The surface this nanobody covers is a patch of loops, strand and helices, with both charged and nonpolar side chains, on a CopY-family transcriptional repressor from Catenulispora.

Target: MATGRRPSGALEQEVLATLWAAGRPLTPATVQEQVGGDLAYTTVKTILDRLHEKKMLTRVREGKAYAYTPVVEQADLAAEAMRAALEGSIDRPAVLSKFLGEISPDDAAVIRELLGDSP

Starting nanobody: DVQLVESGGGLVQAGGSLGLSCAASGTTLSLKPVGWYRQAPGKQREMVATSRSSGSTNYADSAKGRFTISRDNAKNTVYLQMNSLKPEDTAVYYCNYLHLRGFGGYQEYWGQGTQVTVSS

Predicted structure:
């Protein structure tokens, strides 16, 4: 893309990442500042309001504006993407085998702990 | 099929307390973002409290210090403890859970609601 427009949904991900990193509610002005680039205030506010309408964010009054904070965490989106990839597979055992064959020792330890002695 | 069933509503005098429950079936809530919302007559539904999948919480300003959201993973149930109730807390209370779908989609699941009435 010669003009440099973000892929579909990429800006929403940058806004969410900004909110996750902040650890506190942010106004559209603060999100605009932290995402950077040539983003218009109204573009950022539209994205925040859309995510709020979807219940992915909550908001509180902060003076004249709303401050937004995520309900959905990065781990939620990442886990859903993993689940969707598996659910769309023809051969789930093969996908699981390839995934587990490439995970780090640290991640393997986490998986073992979470599965424990469960049946 | 996912079902959410709220209970624990009723009539209470101002200053009193109520505990609401939201029992889930067809899904496991322990790793899901969940929330309590309310709708007073003639008003839009508004957030009261949310609990992220990690367990951290967020509250509407009107609820801070008075309401507490919590979970019991063994019972697959989410609670809202409401203390120091005021007449303006009168509303139908709904629990919800947000189901994220692949391809950027999402689905909201809501219970039928439980009425809370706070008399002055």
């Amino acid at each position: 893309m010669a003009t440099g427009r973000r892929p579909s949904g990429a800006l929403e991900q940058e806004v969410l990442a900004t909110l996750w990193a902040a650890g506190r509610p942010l106004t559209p002005a603060t999100v605009q500042e932290q995402v950077g680039g040539d983003l218009a205030y109204t573009t950022v506010k539209t994205i925040l309001d859309r995510l709020h309408e979807k219940k992915m964010l909550t908001r509180v009054r902060e003076g004249k504006a709303y401050a937004y904070t995520p309900v959905v965490e990065q781990a939620d989106l990442a886990a859903e993407a993993m689940r969707a990839a598996l659910e769309g597979s023809i051969d789930r055992p093969a996908v699981l085998s390839k995934f587990l064959g490439e995970i780090s020792p640290d991640d393997a330890a986490v998986i073992r702990e979470l599965l424990g002695d469960s049946p | 099929d996912v079902q959410l069933v709220e209970s624990g509503g009723g009539l209470v005098q101002a200053g009193g307390s109520l505990g609401l429950s939201c029992a889930a079936s067809g899904t496991t809530l322990s790793l899901k973002p969940v929330g309590w919302y309310r709708q007073a007559p003639g008003k839009q539904r508004e957030m009261v409290a949310t609990s992220r999948s990690s367990g951290s919480t967020n509250y509407a300003d009107s609820a801070k210090g008075r309401f507490t959201i919590s979970r019991d993973n063994a019972k697959n149930t989410v609670y809202l403890q409401m203390n120091s109730l005021k007449p303006e807390d009168t509303a139908v209370y709904y629990c919800n859970y947000l189901h994220l779908r692949g391809f950027g989609g999402y689905q909201e699941y809501w219970g039928q609601g439980t009425q809370v009435t706070v008399s002055s």

None of these binders has been made or tested; all structures and binding effects are predictions. Numbering is sequential along each chain, with no antibody scheme. Each step makes substitutions in the parent, the best binder so far.

## Step 1

Should I prioritize S30->R/F103->N/Y106->A? Yes, predicted binding rises, and this becomes the parent. In CDR3, Y106 rests against target K54, whereas A106 forms a backbone-to-backbone hydrogen bond with it. Positions 30 (CDR1) and 103 (CDR3) have no steady contact before or after. The new bond may help, but no substitution is isolated.

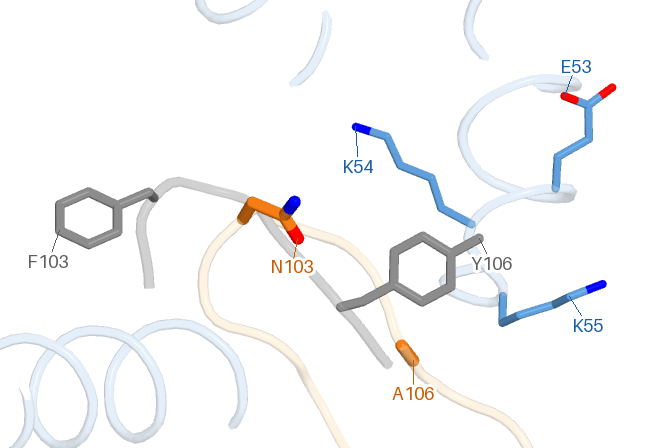
Y106->A and F103->N beside target E53, K54 and K55, with old side chains gray, new ones orange and target residues blue. Only one of the repeated predictions is pictured each time, with dashes for its possible hydrogen bonds; only those that persist from model to model count as bonds in the text.

## Step 2

Frankly, is P33->E/R101->K/N103->L bad news? Yes, predicted binding suffers badly, and the variant cannot be placed reliably. P33 in CDR1 lies against target V71, R101 in CDR3 grazes target E80, and N103 has no steady partner. Glutamate may be a poor neighbor for nonpolar valine.

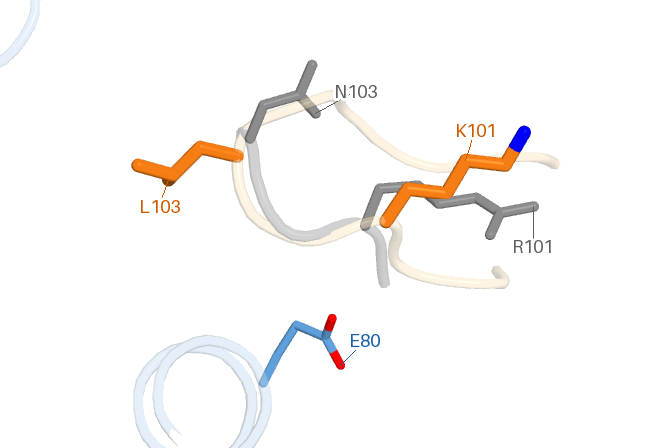
N103->L and R101->K near target E80, with the variant laid onto the parent's pose.

## Step 3

Could you advise whether R52->G/A106->L/E108->D weakens or strengthens the grip? It greatly weakens the predicted grip, leaving no dependable pose. R52 in CDR2 hydrogen-bonds to target T69 and the P70 backbone and lies along V71 and E73. Glycine has no side chain for that job. The other substitutions could disturb A106's bond to target K54 and the salt bridge from E108 (CDR3) to target K55.

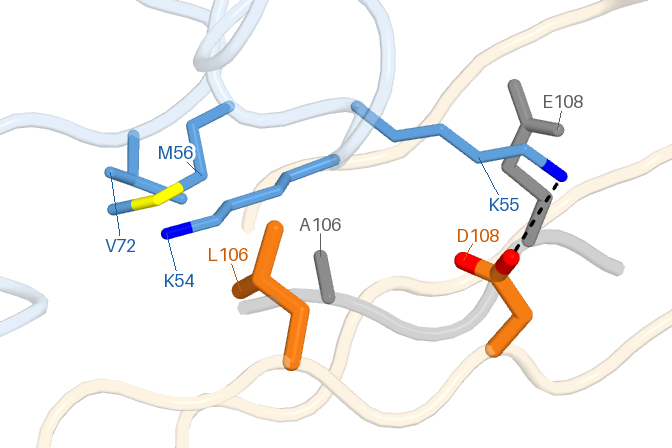
A106->L and E108->D beside target K54, K55, M56 and V72.

## Step 4

Does S53->R/S56->G/G104->D help, hurt or do neither? It hurts badly in the prediction, and no clear pose emerges. S53 in CDR2 hydrogen-bonds to target E73 and D76, while S56 only brushes E73 and G104 has no steady contact. Arginine complements those acids in charge but may be too long to replace serine.

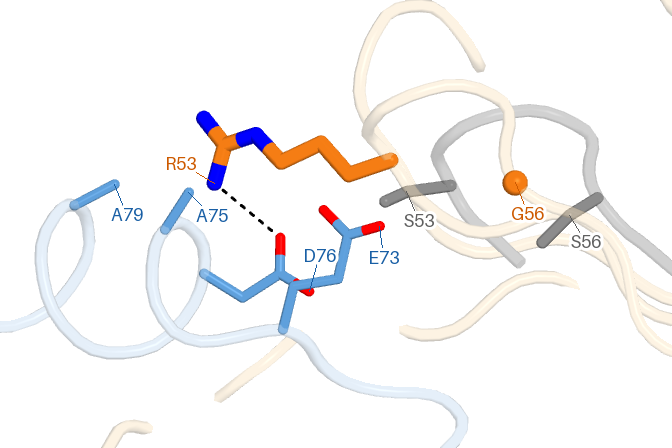
S53->R and S56->G near target E73, A75, D76 and A79.

## Step 5

Can S53->N/N58->F/L98->D be regarded as beneficial? No, it is predicted to be very detrimental, with the pose uncertain. S53's hydrogen bonds are again at stake, and N58 in CDR2 lightly touches target T58 and T69. L98 in CDR3 leans on target V71, where aspartate would probably be ill suited.

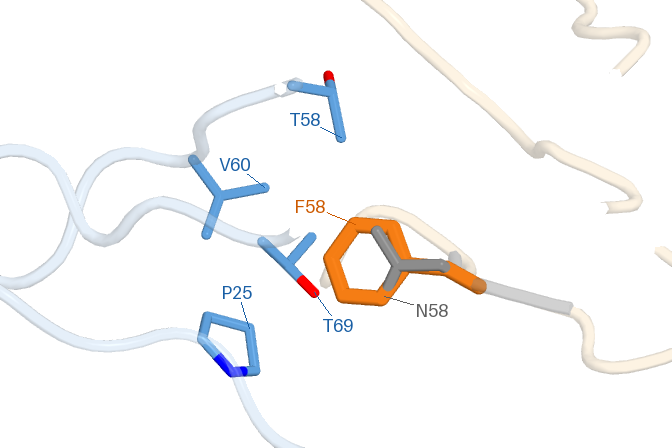
N58->F near target T58, V60 and T69, with the variant laid onto the parent's pose.

## Step 6

True or false: A106->P binds less tightly than the parent? False; it is predicted to bind more tightly and becomes the parent. Alanine's backbone bond to target K54 gives way to proline's contact with K55 and M56. The added nonpolar contact, and perhaps a stiffer loop, seem to outweigh the lost bond.

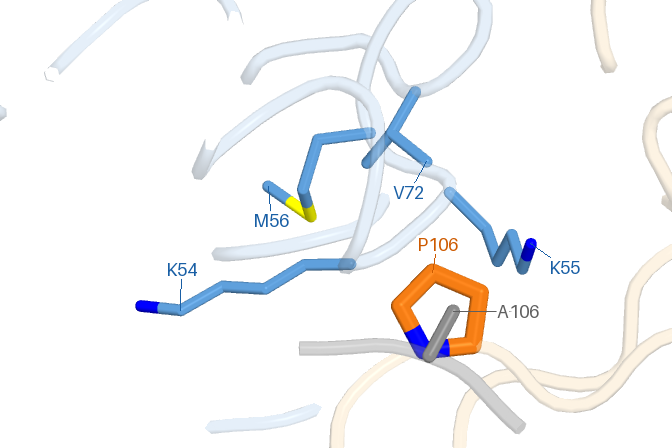
A106->P beside target K54, K55, M56 and V72.

## Step 7

Does S54->G/L100->I/R101->D deserve priority? No, predicted binding falls steeply and the pose becomes unreliable. S54 in CDR2 holds target E73 through both backbone and side chain, and glycine lacks the hydroxyl. L100 in CDR3 sits against target V72 and D76, where isoleucine may fit differently. Replacing R101 removes a like charge beside target R83, but any benefit is hidden.

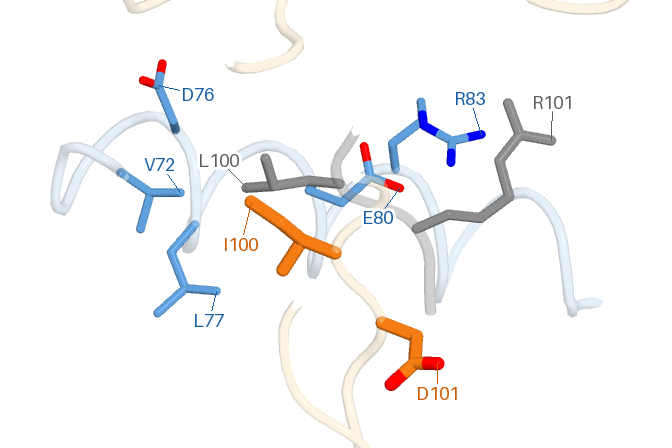
L100->I and R101->D near target V72, D76, E80 and R83.

## Step 8

Is P33->N/S54->N bad news for binding? Yes, the predicted loss is large, and no trustworthy pose remains. In this parent, P33 skims target V71 and D76, and S54 bonds to target E73. Asparagine may lack both proline's rigidity and serine's short reach.

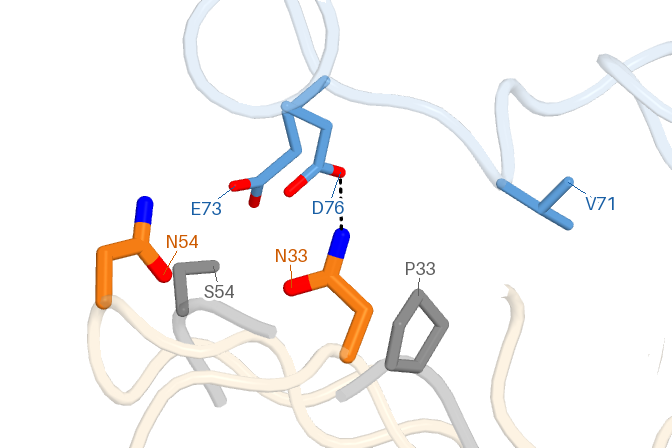
P33->N and S54->N near target V71, E73 and D76.

## Step 9

Would Y59->H/G104->E/P106->R weaken or strengthen the grip? It strengthens the predicted grip, and all three carry forward. R106 keeps proline's contact with target K55 and M56, and adds a hydrogen bond to the K54 backbone and a salt bridge to E80. Position 59 in CDR2 trades a faint contact with target V60 for one with P25, and 104 still has no steady partner. Binder E108 loses its salt bridge. Arginine's reach plausibly helps, though it is not isolated.

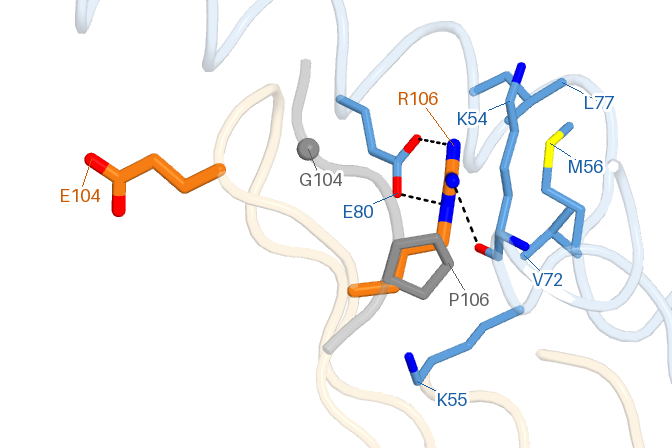
P106->R and G104->E near target K54, K55, M56 and E80.

## Step 10

How does R106->Y rate: helpful, harmful or neutral? Neutral; predicted binding is about the same, so the parent stays. Tyrosine, the starting residue, gives up the salt bridge to target E80 but keeps K55 and M56, reaches V72, and hydrogen-bonds to D76 and the K54 backbone. The pose shifts: binder L100, G102 and N103 engage target L77, E80 and K54 respectively, while the framework leaves target T58. These gains and losses apparently cancel.

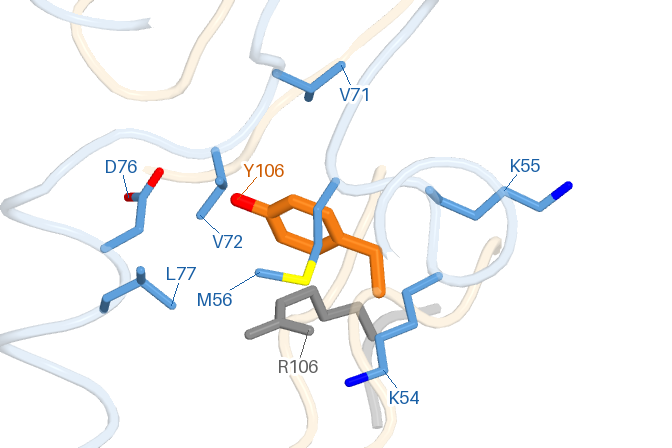
R106->Y among target K54, K55, M56, V72 and D76.

## Step 11

Is L31->G/R106->Y beneficial for engaging the target? Yes, predicted binding improves, and this becomes the parent. Y106 and the shifted pose repeat the contacts of step 10. Since tyrosine alone is neutral, the gain points to G31 in CDR1, at least alongside Y106. L31 has no steady contact and G31 only grazes target D76, so contacts explain little; glycine may let the loop settle more easily.

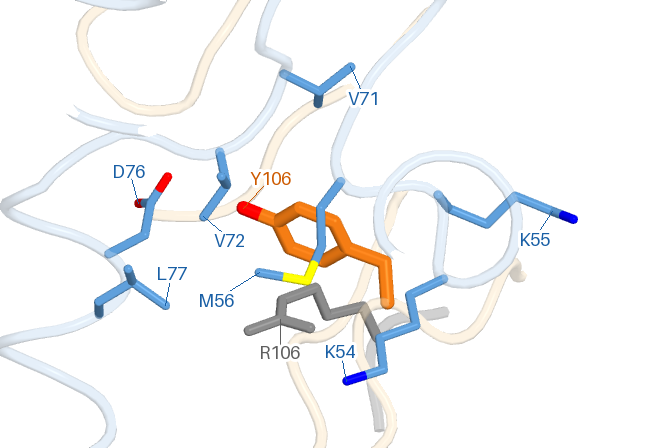
R106->Y beside target K54, K55, M56, V72 and D76.

## Step 12

True or false: P33->F binds less tightly than the parent? True, and the predicted drop is large. Both side chains meet target V71, and binder R52 and Y106 even gain contacts with it, so the contacts do not explain the loss. Proline may help shape CDR1, which would also fit steps 2 and 8.

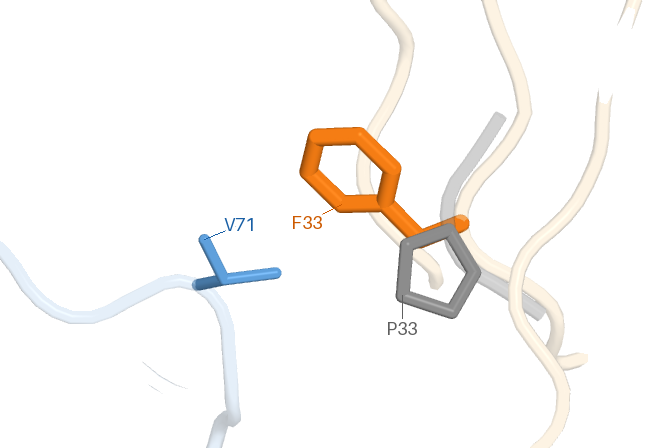
P33->F beside target V71.

## Step 13

Should R52->K/S53->Y/S56->L be high on my list? No, predicted binding falls sharply. K52 keeps arginine's bond to the target P70 backbone, but Y53 rests on target A75 and forfeits serine's bonds to E73 and D76. L56 loses a faint contact with target E73. The missing serine bonds are a likely cost.

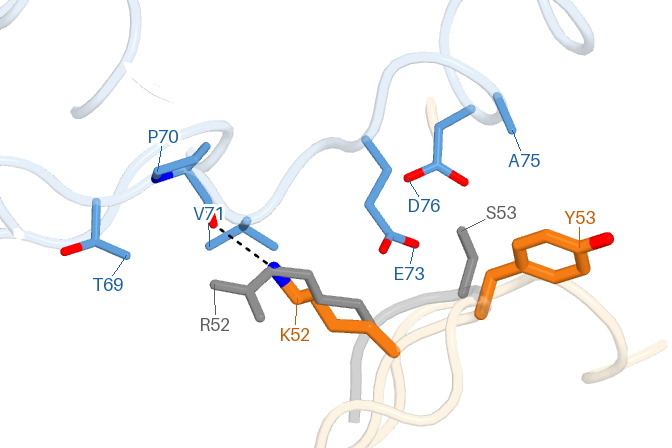
R52->K and S53->Y near target P70, E73, A75 and D76.

## Step 14

Honestly, does R52->L/G102->P/E104->R spell trouble? Yes, predicted binding suffers heavily. L52 lies against target V71 and E73 but cannot bond to the P70 backbone. P102, lacking an amide hydrogen, loses glycine's backbone bond to target E80, and R104 drops a light contact with target K54. The pose shifts, and binder N103 and Y106 lose their hydrogen bonds, so both CDR2 and CDR3 may contribute.

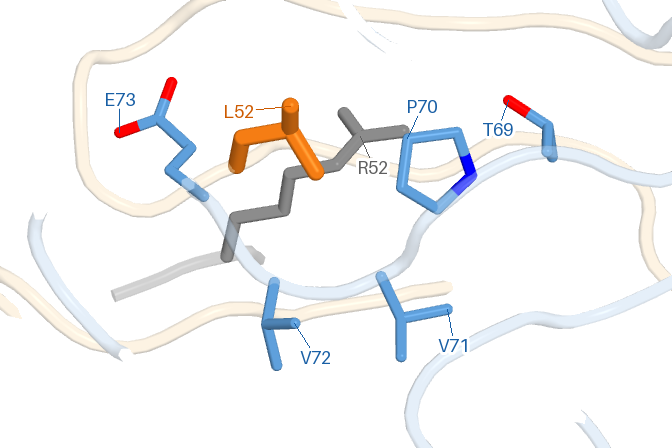
R52->L beside target P70, V71 and E73.

## Step 15

Could you tell me whether R52->K/Y106->R loosens or tightens the grip? It loosens the predicted grip. K52 still touches target E73 but misses the P70 backbone. R106 regains the salt bridge to target E80 and gives up V72 and D76, while the pose shifts and binder G102 and N103 lose their backbone bonds. The near tie at position 106 in step 10 casts suspicion on lysine, although that comparison lacks G31.

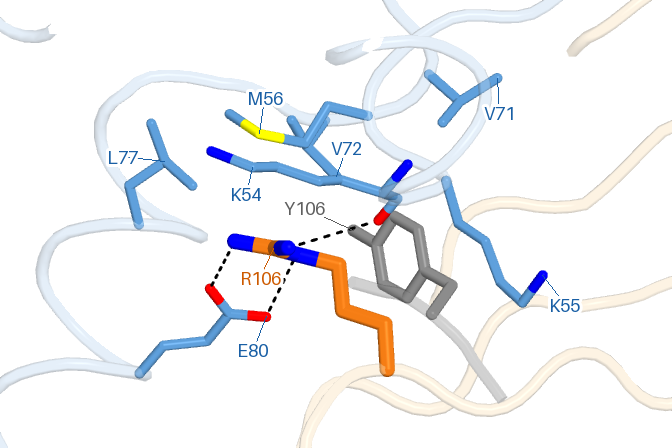
Y106->R among target K54, K55, M56, V72 and E80.

## Step 16

Is R52->S/S53->Y/E104->S a help, a hindrance or neither? A severe hindrance in the prediction, which yields no credible pose. E104 only skims target K54, but R52 and S53 bond to target P70, E73 and D76. Shrinking one and enlarging the other probably disrupts that network.

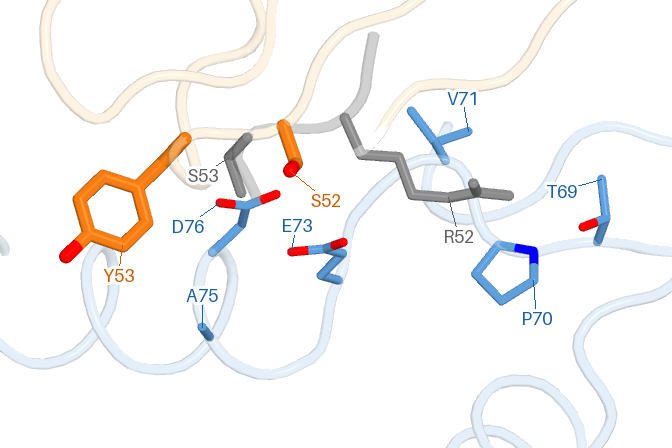
R52->S and S53->Y near target P70, E73 and D76.

## Step 17

Can R52->K/S54->N/L98->W be considered beneficial? No, it is expected to be highly detrimental. K52 and N54 merely brush target E73, without their predecessors' hydrogen bonds to P70 and E73. W98 presses on target K55 more than leucine does, while binder P33 leaves target V71. The added bulk seems a poor exchange for those bonds.

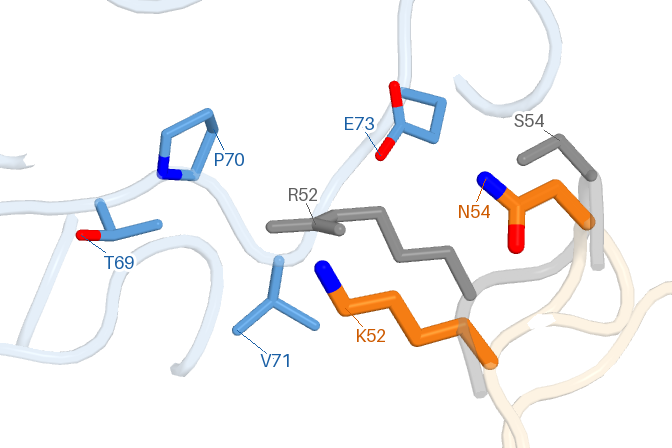
R52->K and S54->N near target P70, V71 and E73.

## Step 18

True or false: R30->H/R52->L/L100->H binds less tightly than the parent? True, far less tightly by prediction. H30 loses light contacts with target L114, D117 and S118, and L52 again lacks the bond to target P70. H100 hydrogen-bonds to target E80 but abandons D76 and L77. The pose shifts and binder G102, N103 and Y106 lose backbone bonds, probably adding to the cost.

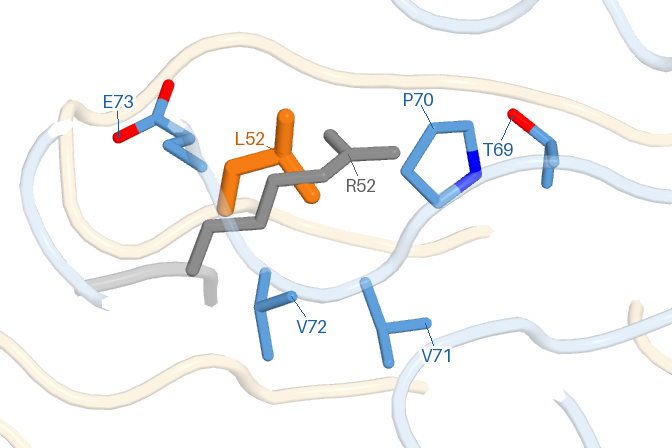
R52->L near target T69, P70, V71 and E73.

## What this target wants

The best design comes from step 11 and differs from the start by S30->R/L31->G/Y59->H/F103->N/G104->E. Its interface is modelled confidently, and its predicted binding is far better.

Final nanobody: DVQLVESGGGLVQAGGSLGLSCAASGTTLRGKPVGWYRQAPGKQREMVATSRSSGSTNHADSAKGRFTISRDNAKNTVYLQMNSLKPEDTAVYYCNYLHLRGNEGYQEYWGQGTQVTVSS

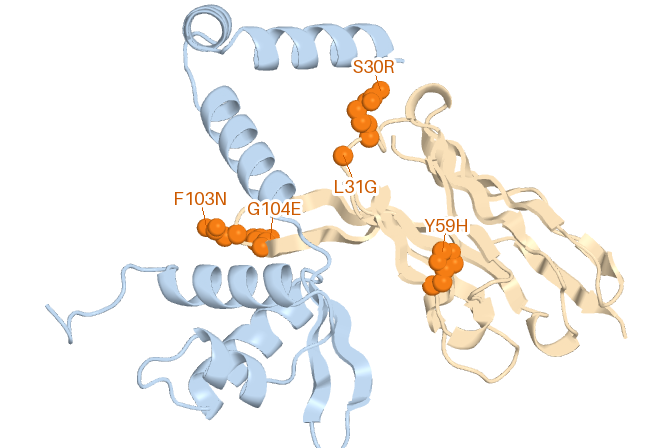
The whole final complex, with the target pale blue, the binder pale orange and side chains that differ from the start as orange spheres.

In CDR2, the predictions favor R52 reaching the target P70 backbone, with small hydroxyl side chains at 53 and 54 for target E73 and, from 53, D76. In CDR1, they favor proline at 33 against target V71, and glycine at 31.

In CDR3, they favor nonpolar L100 against target D76, L77 and E80, with the backbones of G102 and N103 bonding to target E80 and K54. Position 106 is more adaptable: proline, arginine and tyrosine all cover target K55 and M56, and the last two also reach an acid. Binder E108 rests against target K55.

The predictions argue against an aromatic ring at 33 and against replacing R52, S53, S54 or L100, though those four change only alongside other substitutions. Extra contacts alone do not ensure better predicted binding.